The target is the bacterial sulfur carrier protein ThiS.

Target sequence (residues written without a prefix): MTLTINGEKKSFEKTSLNIRNLLELLDLPLDHIAVELNRSIIPKSQFAETPLADEDVIEIVRFVGGGKSSPSGQLII

Starting antibody Fv (heavy chain H: and light chain L:, each numbered sequentially): VH: QVQLQQSGAELAKPGASVNLSCKASGYTFTDNAVHWVKQRPGQGLEWIGYIYPEFGMASYNQQFKDKATLTADKSSSTAYMQLSRLTYEDSSVYYCARLTNLDGGGGYAMDVWGTGTTVTVSS VL: DVLMTQIPLSLPVSLGDQASISCRSSQNLVNGRGQVGLEWYLQKPGQSPKLLIYKISNRASGVPDRFSGSGSGTDFTLKISRVEAEDLGVYYCFQGLRWPYTFGSGTKLEIK

The predicted pose of the binder on its target:
């Protein structure tokens, strides 16, 4: 399975992944992480039930929570 | 009456920074990503990146990663783009646009555009 | 990056003509989920771009039915059945499927 993650193509041996599995493989904590899949924002409650497919475009960004300003928290993977 | 109202023209010197604003009205600002697009004089459109205001989630075309910084202020329903270390190549019109799922089934498009902000970089 | 090539770059017409604008992508714009991310925008002189078509063939709200989009894979077409003066401007195709998202080079529709 080949995914585009934060602008870079990455290949995985597994052919069956969901968003939660992907975050675990990348060793990313789930707290304060936002995920966009193919232009759609996916809530954390749906990570484990959202399957990934070949050629999916995924953005994973850390956020600092509510407030009027946010740093650019894009994760390097 | 969904509108994106962009800030006025900017005149800046090389090496400076500018901050462009995009004020949303007529919809719930935190429901939609705001995309940014560059247009050089007499030329085509370039996609810069987006911000999703609910989480402050911003992502960039790699070409603009070291040039543009996207932020949002939920209390004023305003998206911002800072352009840093300006060069003559940054002289352009910059648009913001709302991304909307038009059919509920992944029919995303930039359905509402701002009026554009002209940035002129000159000595 | 996905290169979006538009043909022609300039399309002179008389009012009432049919117009046809081609967009070719360097990569397939259908993903493993069957999603498509091909859109058309019109920028009239002195104006911001305006959405015409999304998902290859769906007209946006308020877009006249004389505009139609078609195509698949890497080849896409926008047709205007009877050109009116309000249709003049630059037409851009856009792909929002593969990172980074990219616009075509544009096609200027103008009076001959």
């Amino acid at each position: 399975m080949t995914l585009t993650i934060n602008g870079e193509k990455k290949s995985f041996e597994k052919t069956s992944l969901n968003i939660r599995n992907l975050l675990e493989l990348l060793d990313l904590p789930l707290d304060h992480i936002a995920v966009e899949l193919n232009r759609s924002i996916i809530p954390k409650s749906q990570f484990a039930e959202t399957p990934l497919a070949d050629e999916d475009v995924i953005e994973i960004v850390r956020f600092v929570g509510g407030g009027k300003s946010s740093p650019s928290g894009q994760l390097i993977i | 009456q969904v509108q994106l109202q962009q800030s006025g023209a900017e005149l800046a010197k090389p090496g400076a920074s500018v901050n462009l604003s995009c004020k949303a009205s007529g919809y719930t600002f935190t429901d939609n990503a705001v995309h940014w697009v560059k247009q050089r004089p007499g030329q085509g459109l370039e996609w810069i990146g987006y911000i999703y205001p609910e989480f402050g989630m911003a992502s960039y075309n790699q070409q603009f990663k070291d040039k543009a910084t996207l932020t949002a202020d939920k209390s004023s329903s305003t998206a911002y783009m800072q352009l840093s270390r300006l060069t003559y190549e940054d002289s352009s019109v910059y648009y913001c646009a709302r991304l909307t799922n038009l059919d509920g089934g992944g029919g995303y498009a930039m359905d509402v555009w701002g009026t554009g902000t002209t940035v002129t970089v000159s000595s | 990056d996905v290169l979006m090539t538009q043909i022609p770059l300039s399309l002179p017409v008389s009012l009432g003509d049919q117009a046809s604008i081609s967009c070719r992508s360097s990569q397939n714009l259908v993903n493993g989920r069957g999603q498509v991310g091909l859109e058309w925008y019109l920028q009239k002189p002195g104006q911001s771009p305006k959405l015409l078509i999304y998902k290859i063939s769906n007209r946006a709200s308020g877009v006249p039915d004389r505009f139609s989009g078609s195509g698949s894979g890497t080849d896409f077409t926008l047709k205007i059945s009877r050109v009116e003066a309000e249709d003049l401007g630059v037409y851009y195709c856009f792909q929002g499927l593969r990172w980074p998202y990219t616009f075509g080079s544009g096609t200027k529709l103008e009076i001959k």

All structures and binding effects described here come from computation, and none is an experimental measurement.

## Candidate 1

The first mutations are H:Y52→L in CDR-H2, where tyrosine rests against I41, and L:L97→Y in CDR-L3, where leucine grazes V57. The candidate underperforms the starting design badly in silico, and no reliable binding mode emerges. Either change could be responsible, and the starting design remains the parent.

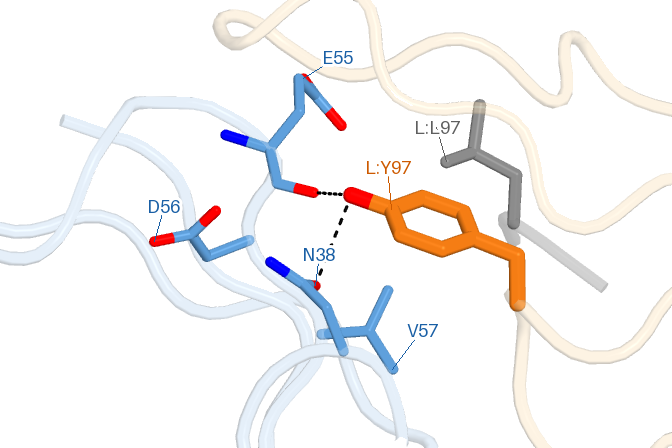
L:L97→Y near N38, E55, D56 and V57, with the old side chain gray, the new one orange and target residues blue. Only one of the repeated predictions is pictured each time, with dashes for its possible hydrogen bonds; a bond that most other predictions lack is treated as absent in the text.

## Candidate 2

L:G32→Y and L:R33→Y alter neighbors in CDR-L1. The glycine backbone hydrogen-bonds to E55, while the arginine forms a salt bridge with D56, hydrogen-bonds to the P51 backbone and lies against A53. The predicted loss is large, and placement becomes uncertain. Two bulky, neutral rings may suit this acidic loop poorly.

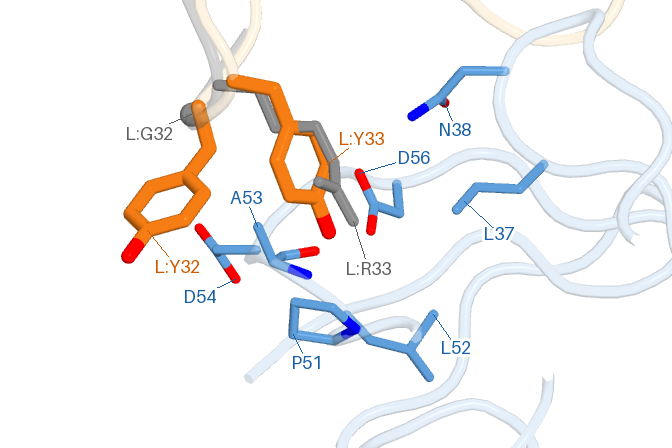
L:G32→Y and L:R33→Y near P51, A53, D54 and D56, overlaid on the parent's pose.

## Candidate 3

This candidate combines L:N31→G, L:E39→Q and L:L97→I. L:N31 brushes N38 and E55, L:E39 forms a salt bridge with R39, and L:L97 grazes V57. It falls far below the parent in silico, with no dependable pose. Glutamine keeps glutamate's shape without its charge, so the missing salt bridge is one plausible cause.

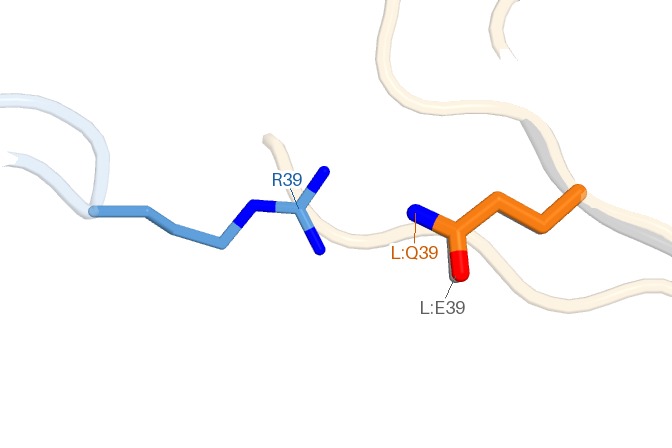
L:E39→Q beside R39, overlaid on the parent's pose.

## Candidate 4

H:Y52→W enlarges the ring against I41, H:S59→A removes a hydroxyl bonded to E59, and L:R33→Y replaces the partner of D56. A large predicted loss follows, and the complex is unresolved. Giving up polar bonds to two acidic residues may explain it.

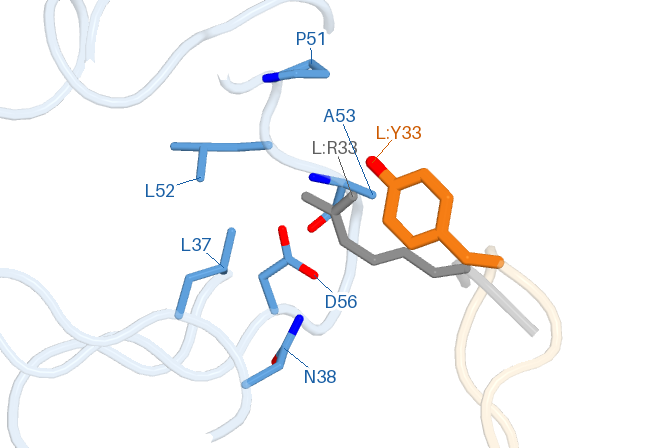
L:R33→Y near P51, A53 and D56, overlaid on the parent's pose.

## Candidate 5

The mutations are H:S59→R, L:G96→Q and L:W99→L. The serine bonds to E59, the glycine backbone bonds to R39, and the tryptophan covers G7, V57 and E59. The candidate underperforms severely in silico, without a credible pose. Arginine could complement E59 in charge, but larger residues at H:59 and L:96 may not fit.

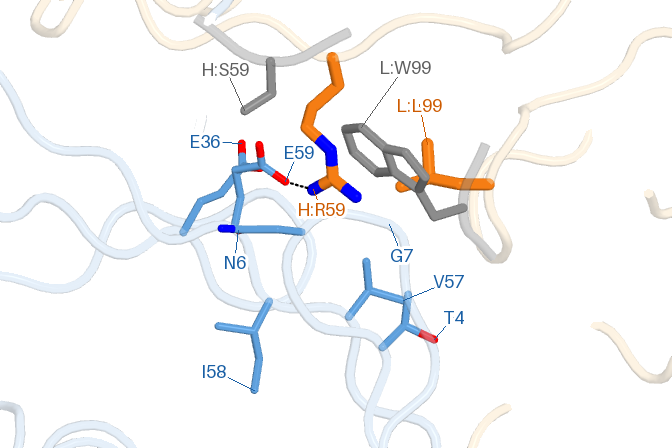
H:S59→R and L:W99→L near G7, E36, V57 and E59.

## Candidate 6

H:M57→F replaces a methionine spread across the strand residues A34, V35, E36, E59 and V61. L:Y101→P removes a ring lying against R39. The result is a predicted loss.

The pose shifts: phenylalanine meets A34, I41 and V61, and proline makes no lasting target contact. H:G56, H:K74 and L:L97 gain contacts with G73, K68 and N38, respectively, but H:Y108 loses its backbone bond to R39. A rigid ring may follow the strands less well than flexible methionine, though the proline could also be responsible.

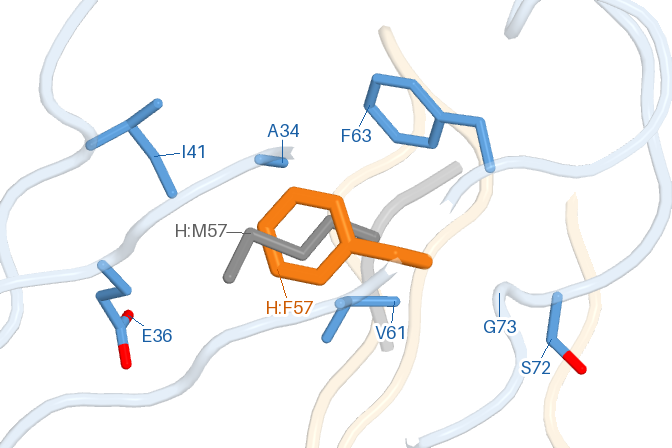
H:M57→F near A34, E36, I41 and V61.

## Candidate 7

H:S59→V and L:R33→K change the partners of E59 and D56. H:Y108→K replaces a CDR-H3 tyrosine that lies against and hydrogen-bonds to R39 and S40. In silico, the candidate underperforms heavily and finds no convincing placement. Valine cannot replace the hydroxyl bond, and lysine at H:108 may repel R39.

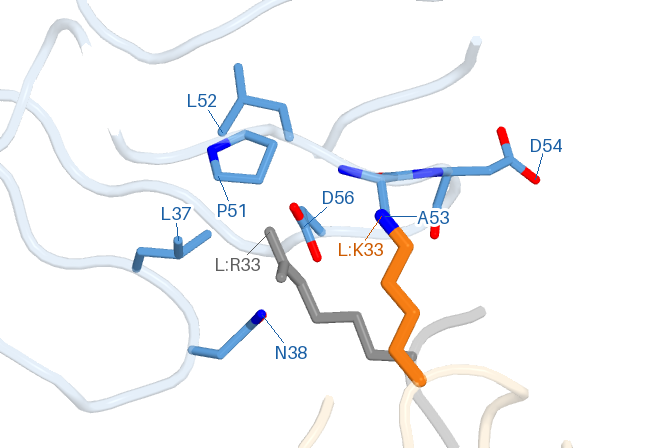
L:R33→K near P51, A53 and D56, overlaid on the parent's pose.

## Candidate 8

H:Y50→R replaces a hydrogen-bond partner of E36, H:Y52→D changes the contact with I41, and H:L99→F enlarges a side chain touching R39. The predicted loss is large, leaving no trustworthy pose. Aspartate near acidic E36 may be unfavorable, as may extra bulk beside R39.

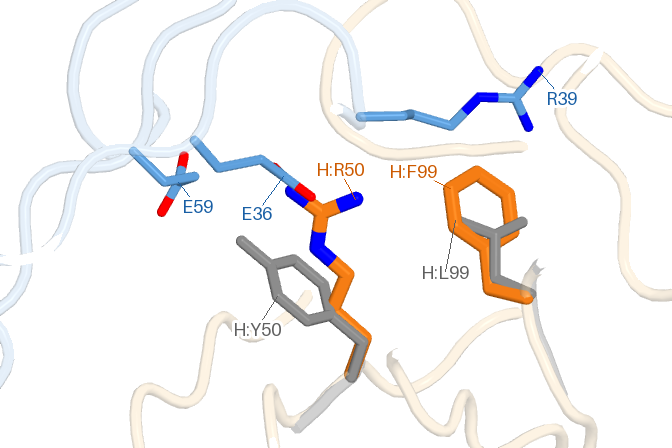
H:Y50→R and H:L99→F near E36, R39 and E59, overlaid on the parent's pose.

## Candidate 9

H:A33→S changes a CDR-H1 residue with no lasting target contact. H:Y108→W replaces the tyrosine against R39 and S40. This candidate outperforms the parent in silico, and both mutations carry forward.

Tryptophan keeps the packing and the backbone bond to R39 but gives up the hydrogen bond to S40. Its broader ring may cover this loop better. The serine still makes no steady contact, although it could contribute indirectly.

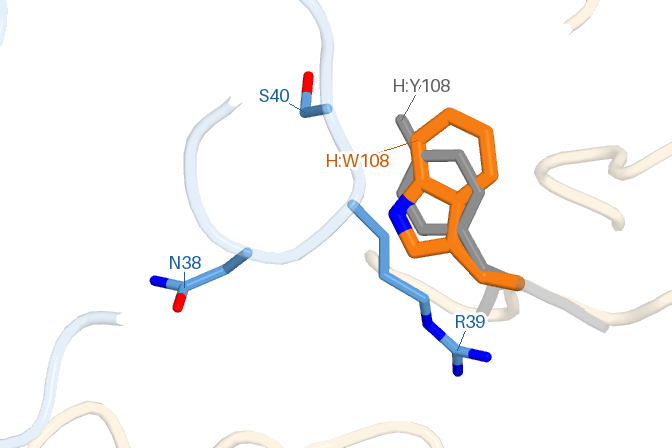
H:Y108→W beside N38, R39 and S40.

## Candidate 10

H:G56→A alters a glycine whose backbone bonds to S72 in the parent, and H:L99→S shortens the leucine against R39. A large predicted loss results, with the binding mode undetermined. Alanine may strain the CDR-H2 turn, while serine offers R39 little nonpolar surface.

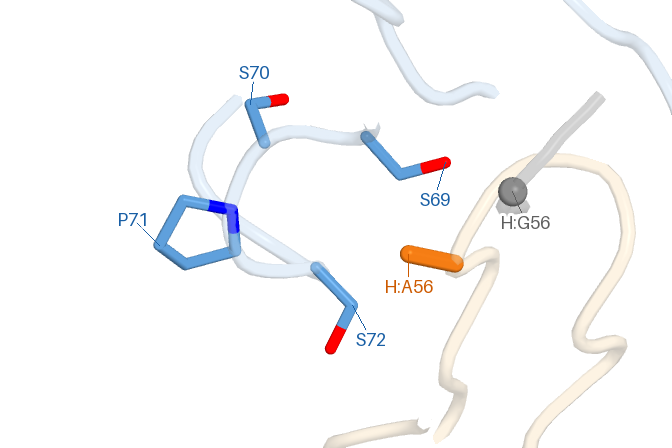
H:G56→A near S69, S70, P71 and S72.

## Candidate 11

H:Y52→G removes the side chain against I41. H:F55→Y adds a hydroxyl to the ring contacting A34, I41 and F63. The candidate underperforms by a wide margin in silico and has no reliable pose. Possible reasons are a cavity beside I41 and a polar group on a hydrophobic patch.

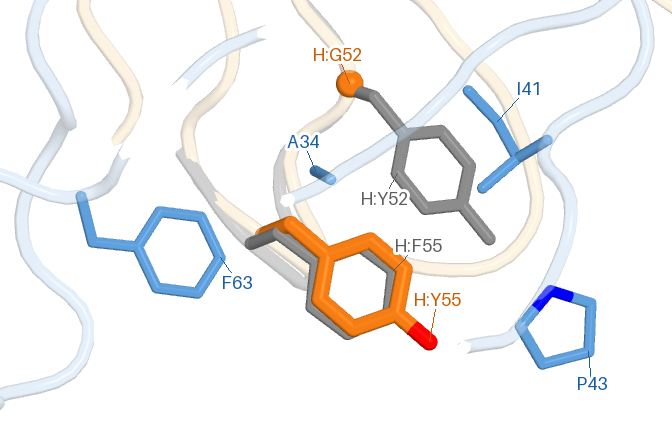
H:Y52→G and H:F55→Y near A34, I41 and F63, overlaid on the parent's pose.

## Candidate 12

H:M57→F, at the methionine spanning the strands, is now paired with L:Q35→N, which shortens a hydrogen-bond partner of N38. The predicted loss is large, and no clear placement emerges. Candidate 6 retained a pose with the same phenylalanine, so the shorter amide may matter, though the parents also differ.

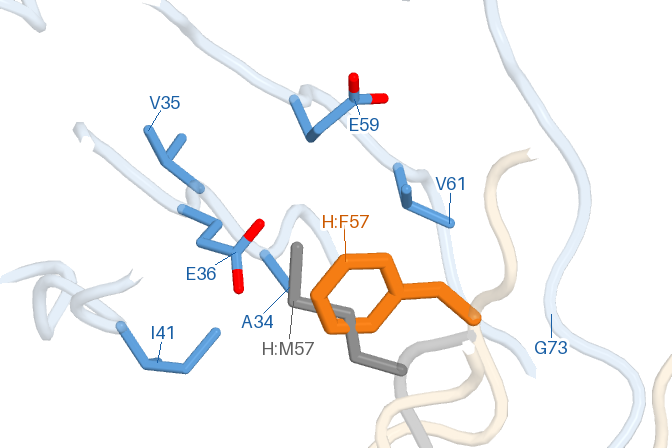
H:M57→F near A34, V35, E36, E59 and V61.

## Candidate 13

H:Y52→V shrinks the contact with I41, and L:G96→D adds a side chain where the backbone bonds to R39. The candidate strongly underperforms in silico, its pose uncertain. Although aspartate could attract R39, both substitutions at L:96 accompany losses, suggesting limited room there.

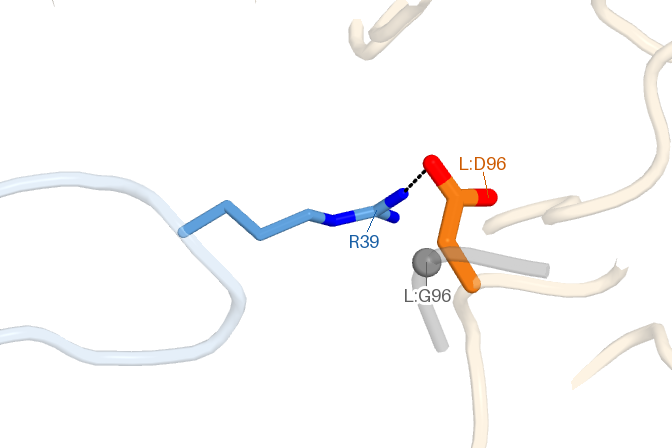
L:G96→D beside R39.

## Candidate 14

H:Y50→G removes the ring bonded to E36, H:Y52→F drops the hydroxyl from the ring against I41, and L:R98→W replaces the salt-bridge partner of E55. Together they give a large predicted loss and no dependable complex. Leaving both glutamates without these partners is a likely cause.

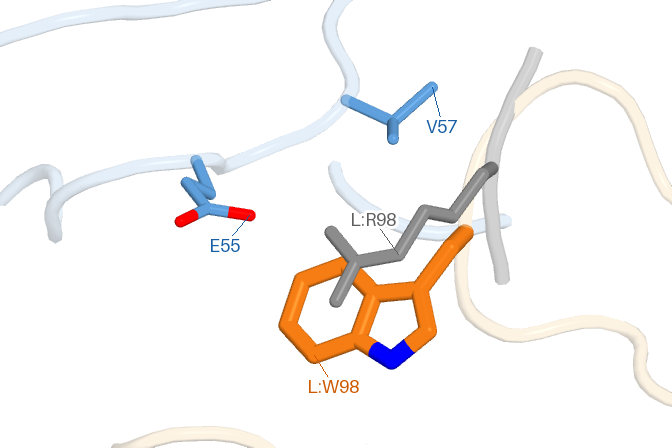
L:R98→W near E55 and V57.

## Candidate 15

The mutations are H:Y52→R, H:P53→A and L:W99→H. The tyrosine touches I41, the proline has no steady target contact, and the tryptophan covers G7, V57 and E59. The outcome is a predicted gain, and all three join the parent.

Arginine still touches I41 and adds a salt bridge with E36 and a hydrogen bond to the R39 backbone. Its long stem and charged tip offer a combination that the earlier H:52 substitutions lacked, which may explain the gain, although it is not tested alone. Alanine makes no steady contact, and histidine retains only G7. Elsewhere, H:M57 reaches I41 and L:Q35 settles against N38, while H:W108 loses its backbone bond to R39 and L:Y101 draws away from that residue.

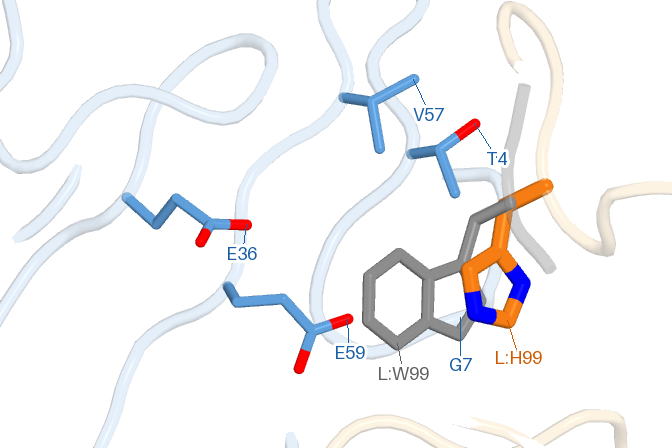
L:W99→H near G7, V57 and E59.

## Candidate 16

H:G105→N changes a CDR-H3 residue with no lasting target contact, and L:G32→S replaces the glycine whose backbone bonds to E55. The candidate outperforms the parent in silico, and both mutations are kept.

Serine hydrogen-bonds to the D54 backbone instead. A small polar side chain may fit this loop better than the tyrosine of candidate 2. The asparagine makes no steady contact, so the contacts cannot reveal its contribution.

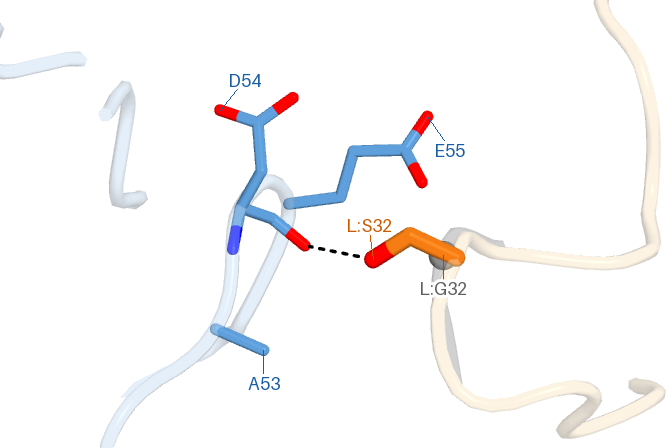
L:G32→S near A53, D54 and E55.

## Candidate 17

H:R52→L replaces the arginine engaging E36, I41 and the R39 backbone. L:Y101→P removes a tyrosine that now only brushes R39 and V57. The candidate underperforms in silico, so the parent stands.

Leucine keeps only I41, and proline has no lasting contact. H:Y50 also loses its packing with E36, and H:M57 loses V35. This supports a role for arginine's polar bonds, although the same proline accompanies the loss in candidate 6.

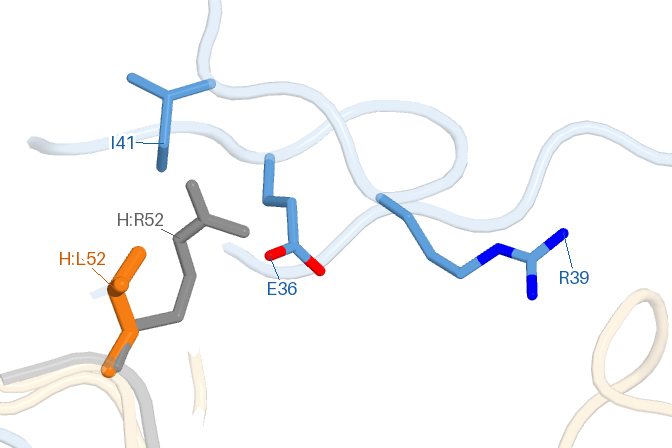
H:R52→L near E36, R39 and I41.

## The resulting design

Candidate 16 is the best overall, with a confidently modelled interface and a large predicted gain over the start. It carries H:A33→S, H:Y52→R, H:P53→A, H:G105→N, H:Y108→W, L:G32→S and L:W99→H.

Final sequence: VH: QVQLQQSGAELAKPGASVNLSCKASGYTFTDNSVHWVKQRPGQGLEWIGYIRAEFGMASYNQQFKDKATLTADKSSSTAYMQLSRLTYEDSSVYYCARLTNLDGNGGWAMDVWGTGTTVTVSS VL: DVLMTQIPLSLPVSLGDQASISCRSSQNLVNSRGQVGLEWYLQKPGQSPKLLIYKISNRASGVPDRFSGSGSGTDFTLKISRVEAEDLGVYYCFQGLRHPYTFGSGTKLEIK

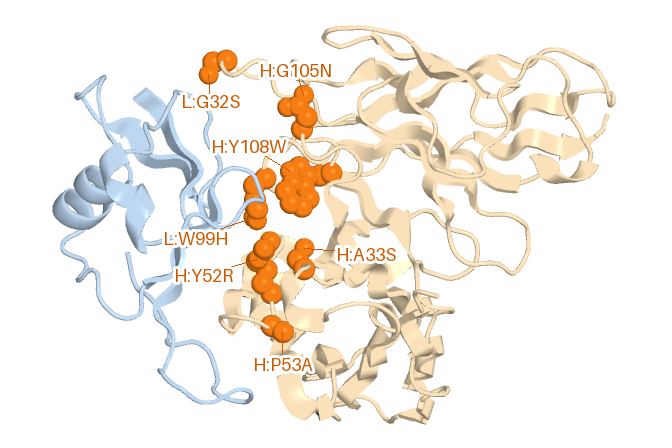
The final complex, with the target pale blue, the binder pale orange and mutated side chains as orange spheres.

## What ThiS wants from a binder

Every candidate combines mutations, so preferences at single positions are inferences. On the strands, the predictions favor hydrophobic H:F55 against A34, I41 and F63, with flexible H:M57 reaching across to V61. The nearby glutamates suit polar partners: tyrosine at H:50 and arginine at H:52 for E36, and serine at H:59 for E59.

Around R39 and S40, they favor a broad aromatic at H:108, leucine at H:99 and glycine at L:96, with glutamine at L:35 reaching N38. The acidic D54–D56 loop suits small, polar L:S32 and arginines at L:33 and L:98. Histidine is accommodated at L:99 beside G7.

The predictions argue against removing partners of the acidic residues, placing positive charge at H:108, adding bulk at L:32 or L:96, and introducing phenylalanine at H:57 or proline at L:101.